The target was an EthD domain-containing protein with the sequence: MLRVSGGIGHRGAPPGGRTGLPARRYAARTFPWSPQMIKVSVMYPYRDGARFDHTYYSDTHMPLLSARMGAACLSYTVDKGISGGEPGSTPPYIGMCHIFCDSVEAFNGSFGPHAAEILADIANYTDLAPVMQISEVVVG

The starting binder, a nanobody numbered sequentially along its chain, was: QLQLVESGGGLVQAGGSLRLSCTASGSTFYMGWFRQGPGKEREFVAVIIVSLGLTYYVDSVKGRFTISRDNAKNTLYLQMNSLKSEDTAVYYCAAFSTEGPAKHYWGKGTRVTVSS

Predicted complex (target, then binder):
Amino acid sequence: MLRVSGGIGHRGAPPGGRTGLPARRYAARTFPWSPQMIKVSVMYPYRDGARFDHTYYSDTHMPLLSARMGAACLSYTVDKGISGGEPGSTPPYIGMCHIFCDSVEAFNGSFGPHAAEILADIANYTDLAPVMQISEVVVG
Amino acid sequence: QLQLVESGGGLVQAGGSLRLSCTASGSTFYMGWFRQGPGKEREFVAVIIVSLGLTYYVDSVKGRFTISRDNAKNTLYLQMNSLKSEDTAVYYCAAFSTEGPAKHYWGKGTRVTVSS
């Protein structure tokens, strides 16, 4: 893939010490400190009879979140639950997203000023309360 | 129906402190504080995401206000220090319920007046 993923191009820039993941960039790399990318997961537990508007979530809510976070939102995914581990079973989560950022500080700094607006929009697509987790991306 | 009951408002001199409380009758995903000053629209002050303890503040209160929660009492707090006249407002507790159909709930508000 030639697209920039969370940074500018890649070349064999020397490490400045301990590194996590190698940086990938189009532009020149001068110092190789690899950022520890994090992921914020927001997962909506399945509940019988609950409302979840997947189209609003993917086409309105997540674009709103991304627009407000700006460059700090490196990328995101939006998932629709298919099943649990057993064939034909209900999925543990009806829907979820994963938001990738350079750090927890980057997420908080970009999301925080807009938290009220973004959180208030949840009621427009679901009557489910999500579960959140912040994770370090160990292998991407 | 989730009920939110605020308390702790009052009259305070600039530079002083107050602590607001909001007790919720049920489980919440997030809780927060909003305020409405004279002639102004309601504005966001602070929010806590309950399960993770993540907190966010409007810039004008950062470093002066602290949002926190006592899980055992299902009670949200707003510690307001170094109060300024522009903090004068009715403060509203808000929450997103996790019980029944999850939706947003508002308290009736508690008045804070900061005199110079």
């Amino acid at each position: 893939m030639l697209r920039v993923s969370g940074g500018i191009g890649h070349r064999g820039a020397p490490p400045g010490g301990r590194t996590g993941l190698p940086a990938r960039r189009y532009a020149a790399r001068t110092f190789p400190w690899s950022p520890q990318m994090i992921k914020v997961s927001v997962m909506y537990p399945y509940r019988d009879g609950a409302r979840f508007d997947h189209t609003y979530y993917s086409d309105t809510h997540m674009p709103l979140l991304s627009a407000r976070m700006g460059a700090a939102c490196l990328s995101y995914t939006v998932d629709k639950g298919i099943s649990g581990g057993e064939p034909g079973s209900t999925p543990p989560y009806i829907g979820m997203c994963h938001i990738f950022c350079d750090s927890v500080e980057a997420f908080n700094g970009s999301f925080g000023p807009h938290a009220a607006e973004i959180l208030a929009d949840i009621a427009n697509y679901t009557d489910l309360a999500p579960v959140m987790q912040i994770s370090e991306v160990v292998v991407g | 129906q989730l009920q939110l009951v605020e308390s702790g408002g009052g009259l305070v001199q600039a530079g002083g402190s107050l602590r607001l409380s909001c007790t919720a009758s049920g489980s919440t995903f997030y809780m927060g504080w909003f305020r409405q000053g004279p002639g102004k629209e309601r504005e966001f002050v602070a929010v806590i995401i309950v399960s993770l303890g993540l907190t966010y503040y409007v810039d004008s209160v950062k470093g002066r206000f602290t949002i926190s929660r006592d899980n055992a009492k299902n009670t949200l707090y707003l510690q307001m220090n170094s109060l300024k006249s522009e903090d004068t407002a009715v403060y509203y507790c808000a929450a997103f319920s996790t019980e029944g159909p999850a939706k947003h709930y508002w308290g009736k508000g508690t008045r804070v007046t900061v005199s110079s």

All structures and binding changes described here were predicted by a computational model rather than measured.

The first candidate combined Leu52Phe, in the binder's second complementarity-determining region (CDR2), with Tyr56Leu just beyond that loop. Its predicted interaction with the target suffered greatly, and the starting design remained the parent sequence. In the parent, Leu52 rested against target Met132, while Tyr56 hydrogen-bonded to target Asn108 and lay along a helical stretch comprising Asn108, Phe111, Gly112 and Ala115. The candidate could not be placed reliably on the target, so its contacts were unknown. Leucine lacks both the broad ring and the hydroxyl of tyrosine, and phenylalanine adds bulk at position 52, so either change could have been responsible.

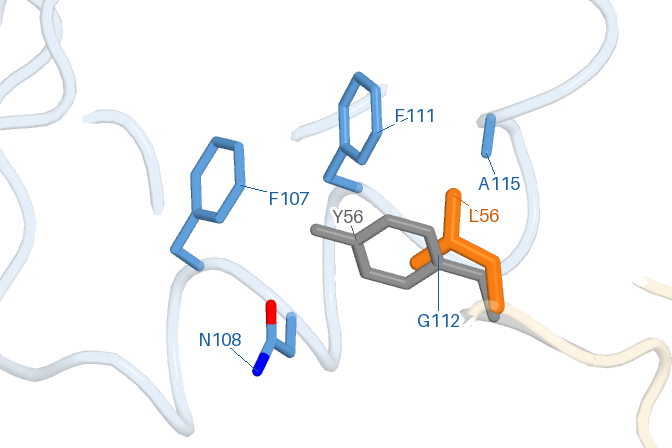
Tyr56Leu is laid onto the parent's pose beside target Asn108, Phe111, Gly112 and Ala115, with the old side chain in gray, the new one in orange and the target's residues in blue. Dashes in these pictures mark polar contacts in a single prediction; a bond that most other predictions lack is treated as absent in the text.

Owing to the next change, Leu52Tyr, the modelled complex weakened sharply, and the parent sequence was kept. No dependable binding arrangement emerged to show what had replaced the leucine's contact with target Met132. Because this change was made alone, it showed that position 52 was sensitive in its own right. A rigid ring with a polar tip may have fitted less well against the nonpolar methionine than the smaller, aliphatic leucine did.

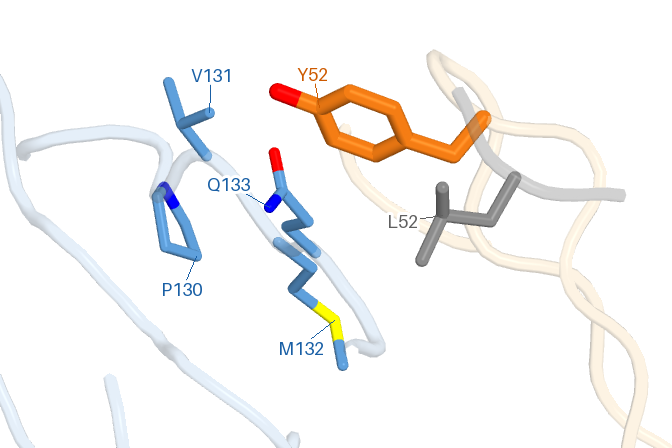
Leu52Tyr is shown with target Pro130, Val131, Met132 and Gln133.

The candidate Phe29Tyr, in CDR1, was predicted to be strongly affinity-lowering and was set aside. The parent's phenylalanine lay against target Pro130 and Met132, whereas the position of the altered binder was uncertain. Tyrosine differs only by a hydroxyl, which suggested that this hydrophobic patch offered too little room at the tip of the ring, or no partner to compensate a polar group for leaving water.

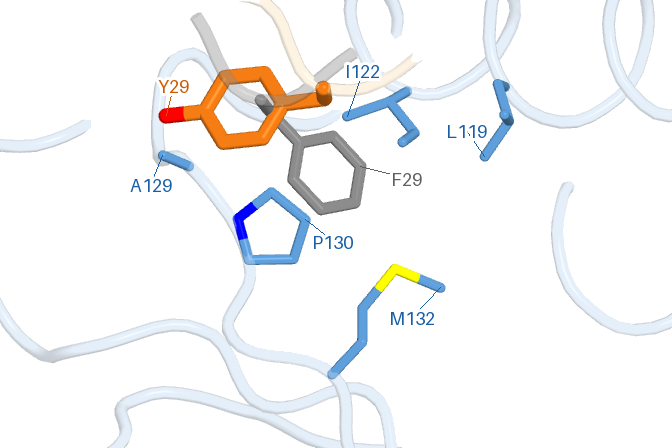
Phe29Tyr is shown with target Ile122, Ala129, Pro130 and Met132.

At the neighbouring binder position, Tyr30Val represented a large regression from the parent sequence in computed binding and was not retained. Tyr30 had contacted Leu119 on a target helix, and the model did not settle on a binding mode for the valine candidate. Valine is hydrophobic, but it is short and branches close to the backbone, so it probably could not span the distance that the ring had covered.

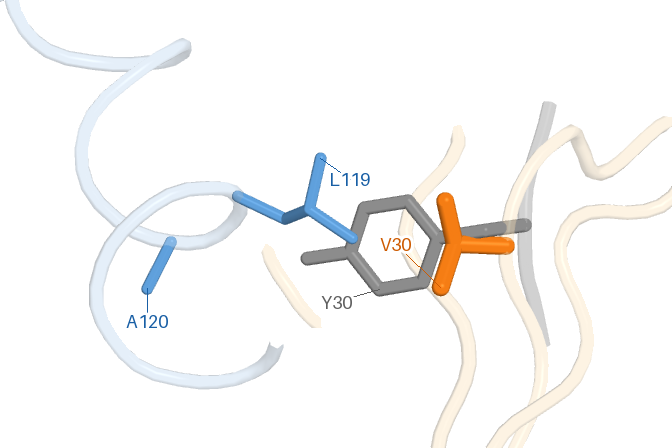
Tyr30Val is shown with target Leu119 and Ala120.

With Leu54Phe, in CDR2, predicted binding to the target was greatly diminished, and the parent sequence stood. Leu54 had only grazed target Ile134, and no trustworthy geometry was obtained with phenylalanine. So slight a contact did not explain so large a loss, although the ring may have crowded the target or disturbed the binder's own loop.

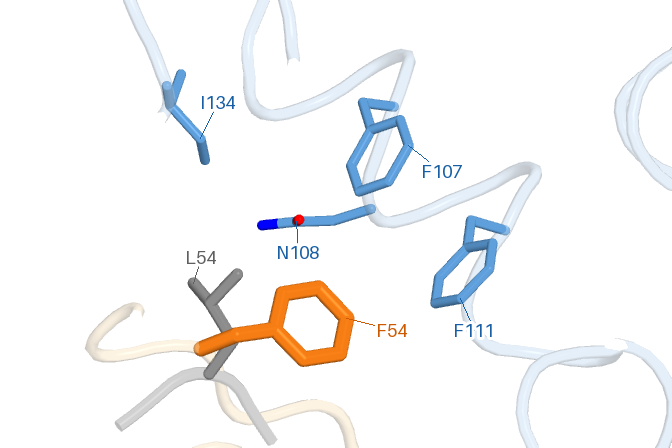
Leu54Phe is shown with target Phe107, Asn108, Phe111 and Ile134.

The modelled interaction between the target and the Ile49Gly candidate suffered heavily, so isoleucine was kept. Ile49, near the start of CDR2, had joined binder Phe29 and Leu52 around target Met132; without it, the binder had no well-defined placement. Glycine removes the side chain and makes the backbone more flexible, and it may therefore have both opened a gap in this hydrophobic cluster and loosened the loop.

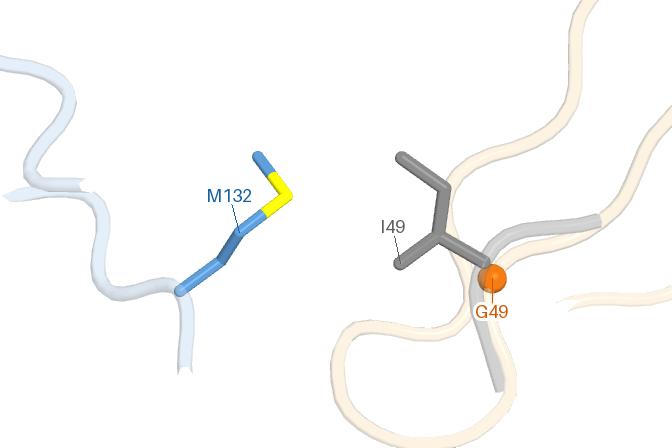
Ile49Gly is laid onto the parent's pose beside target Met132.

As a result of Phe96Val, in CDR3, the complex was predicted to weaken substantially, and the change was dropped. Phe96 had lain against target Ile122, Ala123 and Ala129, where a helix gives way to a loop. The candidate's contacts could not be assigned with confidence. Since both residues are nonpolar, the outcome implied that hydrophobicity alone was insufficient here and that the reach or flat face of the ring mattered.

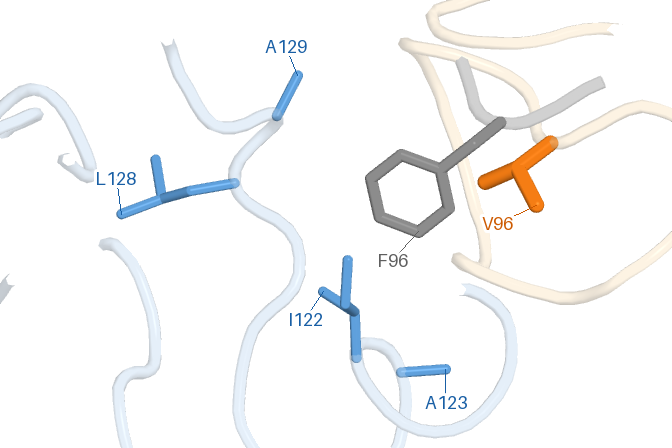
Phe96Val is shown with target Ile122, Ala123, Leu128 and Ala129.

The candidate His104Asp, near the end of CDR3, was classed as affinity-enhancing in the prediction and became the parent sequence. Histidine had sat against target Ala120, which the shorter aspartate merely brushed. The contacts did not account for the gain, because no new hydrogen bond or salt bridge appeared. An effect of the negative charge or of altered loop conformation was possible but remained conjecture.

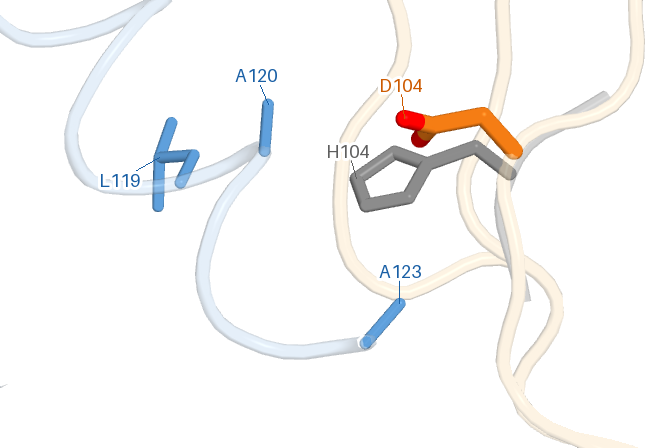
His104Asp is shown with target Leu119, Ala120 and Ala123.

Made on this background, Phe96Tyr was a large improvement on the parent sequence in predicted binding, and it was carried forward together with Asp104. The ring stayed against target Ile122 and Ala129, gave up its packing with Ala123, and formed a hydrogen bond to the backbone of target Leu128. Further along CDR3, the backbone of binder Gly100 gained a hydrogen bond to target Arg47. Loops often leave backbone groups free to pair, and the likely explanation was that the added hydroxyl reached one of these while the ring preserved most of the nonpolar contact. The same substitution had been unfavourable at position 29, illustrating how much the value of a hydroxyl depends on its surroundings.

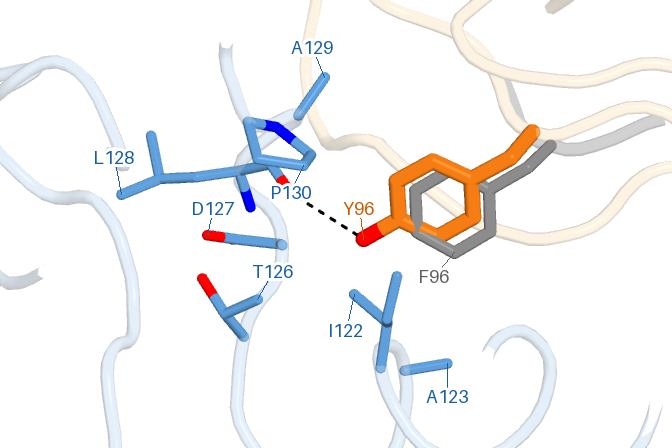
Phe96Tyr is shown with target Ile122, Ala123, Thr126, Leu128 and Ala129.

In the Phe29Gly candidate, computed binding to the target was severely diminished, and the parent sequence was unchanged. In that parent, Phe29 bridged target Ile122, Pro130 and Met132, spanning helix, loop and strand. The glycine candidate yielded no reliable complex. Taken with Phe29Tyr, the result suggested a site closely matched to phenylalanine, tolerating neither removal of the ring nor a polar addition to it.

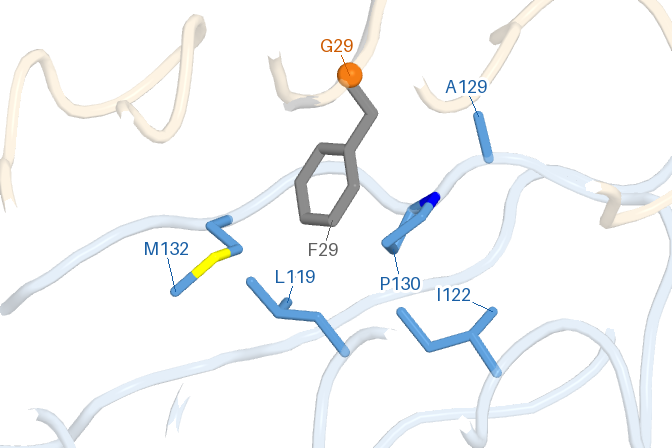
Phe29Gly is laid onto the parent's pose beside target Ile122, Pro130 and Met132.

When Leu52Ile was paired with Tyr56Arg, the predicted interaction with the target suffered greatly, and neither change was kept. The parent's Leu52 contacted target Met132 and Ile134, and its Tyr56 still covered the helical surface from Asn108 to Ala115 while hydrogen-bonding to Asn108. Where the new side chains would lie was unresolved. Isoleucine moves the branch point toward the backbone, and arginine puts a flexible, charged chain over an uncharged surface. Both were plausible liabilities, but their effects could not be separated.

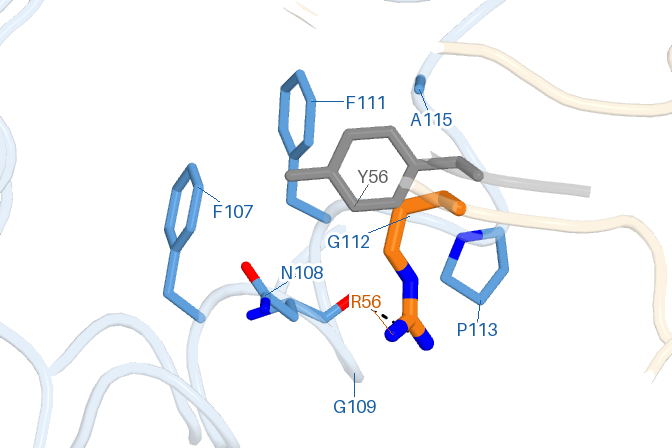
Tyr56Arg is shown with target Asn108, Phe111, Gly112 and Ala115.

Owing to Tyr96Arg, the modelled complex weakened markedly, and tyrosine was retained. Close packing with target Ile122 and Ala129 and the hydrogen bond to the Leu128 backbone gave way to glancing contacts with Leu119, Ala120, Ile122 and Ala123. The effect spread through CDR3: binder Gly100 lost its hydrogen bond to target Arg47, and binder Ala102 lost both its main-chain hydrogen bond with target Asp127 and its contact with Leu128. The tyrosine thus appeared to help position the rest of the loop, a role that the mobile, charged arginine did not fill.

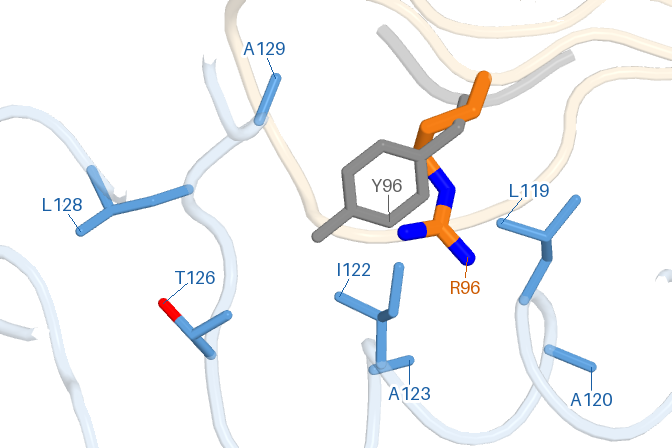
Tyr96Arg is shown with target Leu119, Ala120, Ile122, Ala123, Leu128 and Ala129.

A candidate combining Tyr96Arg with Thr98Ser was predicted to be strongly affinity-lowering relative to the parent sequence and was discarded. Arg96 again only skimmed the target helix, and Ser98, lacking the methyl group of threonine, kept just a marginal contact with target Ala129. The hydrogen bond from binder Gly100 to target Arg47 was lost, as was the contact of binder Ala102 with Ala129. Arginine alone had sufficed for a large loss, so all that could be concluded about serine was that it did not rescue the design.

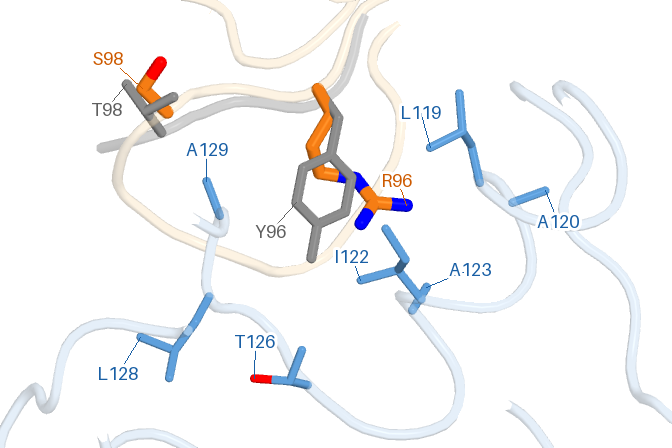
Tyr96Arg and Thr98Ser are shown with target Ile122, Ala123, Leu128 and Ala129.

The Ile49Tyr candidate marked a steep regression from the parent sequence in expected affinity and was not pursued. Isoleucine had rested on target Met132, but the tyrosine candidate could not be positioned with any certainty. With glycine also poorly tolerated, the simplest reading was that this space needed filling by a nonpolar side chain of moderate size and could not accommodate a large, hydroxyl-bearing ring.

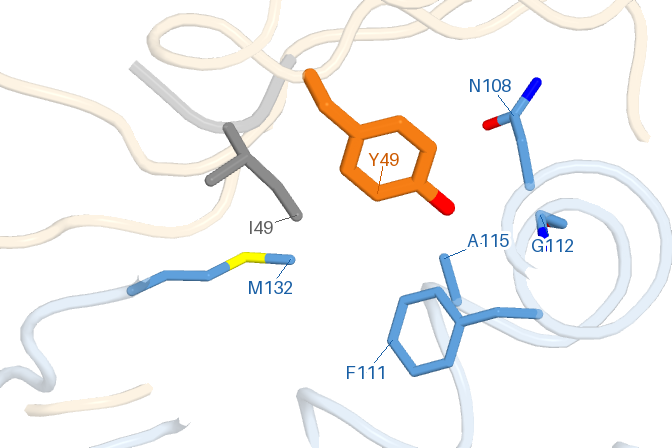
Ile49Tyr is shown with target Asn108, Phe111, Gly112, Ala115 and Met132.

With the framework change Val47Tyr and the CDR3 change Tyr96Lys made together, the computed interaction suffered severely, and the parent sequence was kept. The binder shifted on the target. Val47 had contacted target Leu119, whereas Tyr47 met Gly112 and Ala115, and Lys96 lay against Leu119 in place of the tyrosine's packing and backbone hydrogen bond. Binder Phe29, Leu52 and Tyr56 picked up contacts with target Ala129, Gln133 and Pro113, respectively. However, binder Phe44 left target Ala116, and Tyr56 lost its hydrogen bond to Asn108 and its contact with Phe111. The new contacts apparently did not compensate for the old, although neither change was tested alone.

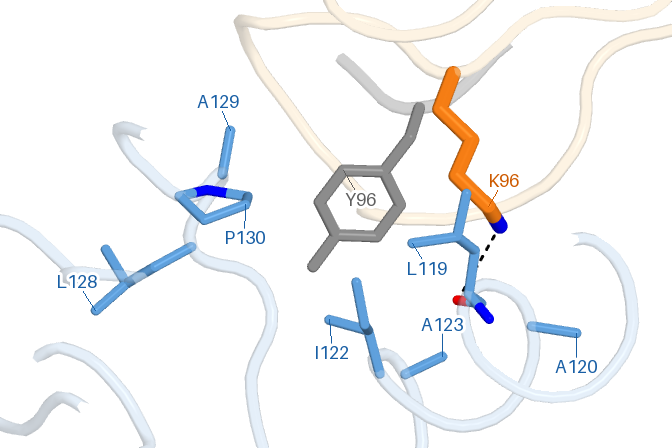
Tyr96Lys is shown with target Leu119, Ile122, Leu128 and Ala129.

In the candidate carrying Thr98Gln and Lys103Arg, both in CDR3, predicted binding to the target was enhanced, and both changes were adopted. Thr98 had sat against target Ala129, while Gln98 touched Ala129 and Pro130 only lightly. Neither lysine nor arginine at position 103 made a persistent contact with the target. The contacts therefore left the gain unexplained, and it could be credited only to the pair.

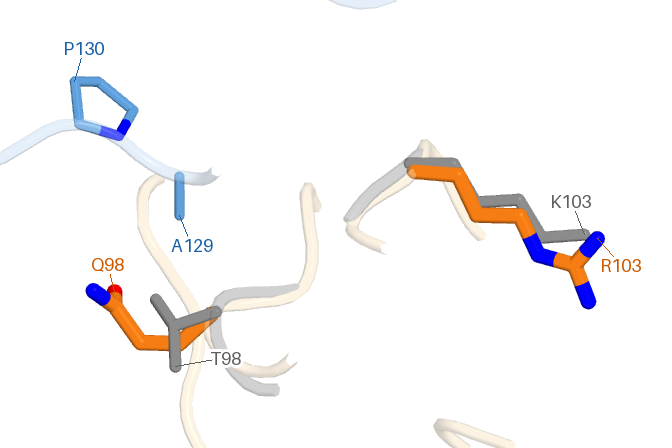
Thr98Gln and Lys103Arg are shown with target Ala129 and Pro130.

This candidate, which carried Phe96Tyr, Thr98Gln, Lys103Arg and His104Asp, was the best overall. It was predicted to bind far better than the starting design, with a confidently modelled interface, and its sequence was: QLQLVESGGGLVQAGGSLRLSCTASGSTFYMGWFRQGPGKEREFVAVIIVSLGLTYYVDSVKGRFTISRDNAKNTLYLQMNSLKSEDTAVYYCAAYSQEGPARDYWGKGTRVTVSS

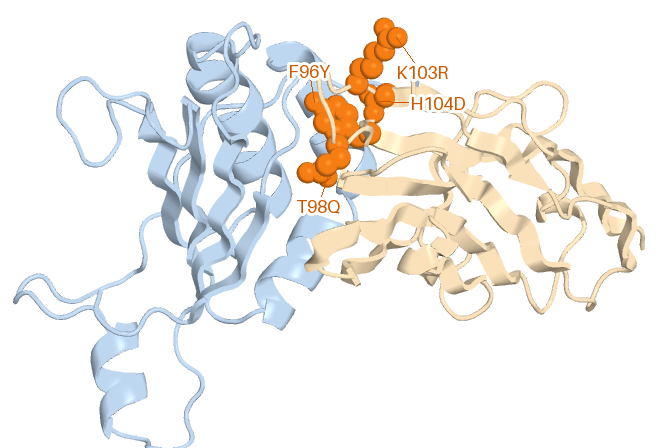
The whole final complex is shown with the target in pale blue, the binder in pale orange and the side chains that differ from the starting design as orange spheres.

Taken together, the predictions favoured a binder that covered a largely hydrophobic target surface with closely fitted side chains, supported by well-placed hydrogen bonds. Around target Met132, they favoured a plain aromatic ring at binder position 29 and medium-sized aliphatic residues, Ile49 and Leu52, with Leu54 nearby. Along the target's helical surface, the preferred design kept binder Tyr56 across Asn108 to Ala115, Phe44 against Ala116, and Tyr30 and Val47 against Leu119, although of these only Tyr30 was changed in isolation. At position 96, tyrosine was the best residue tried: in the final model it lay against target Ile122, Leu128 and Ala129 and hydrogen-bonded to the backbones of Thr126 and Leu128, while binder Pro101 and Ala102 engaged the same loop around Asp127. Asp104 and the Gln98 and Arg103 pair were also favoured, for reasons the contacts did not reveal. The predictions argued against shrinking the side chains at positions 29, 30, 49 and 96, introducing aromatic bulk at 49, 52 and 54, adding a hydroxyl at 29, and placing a long, positively charged residue at 96.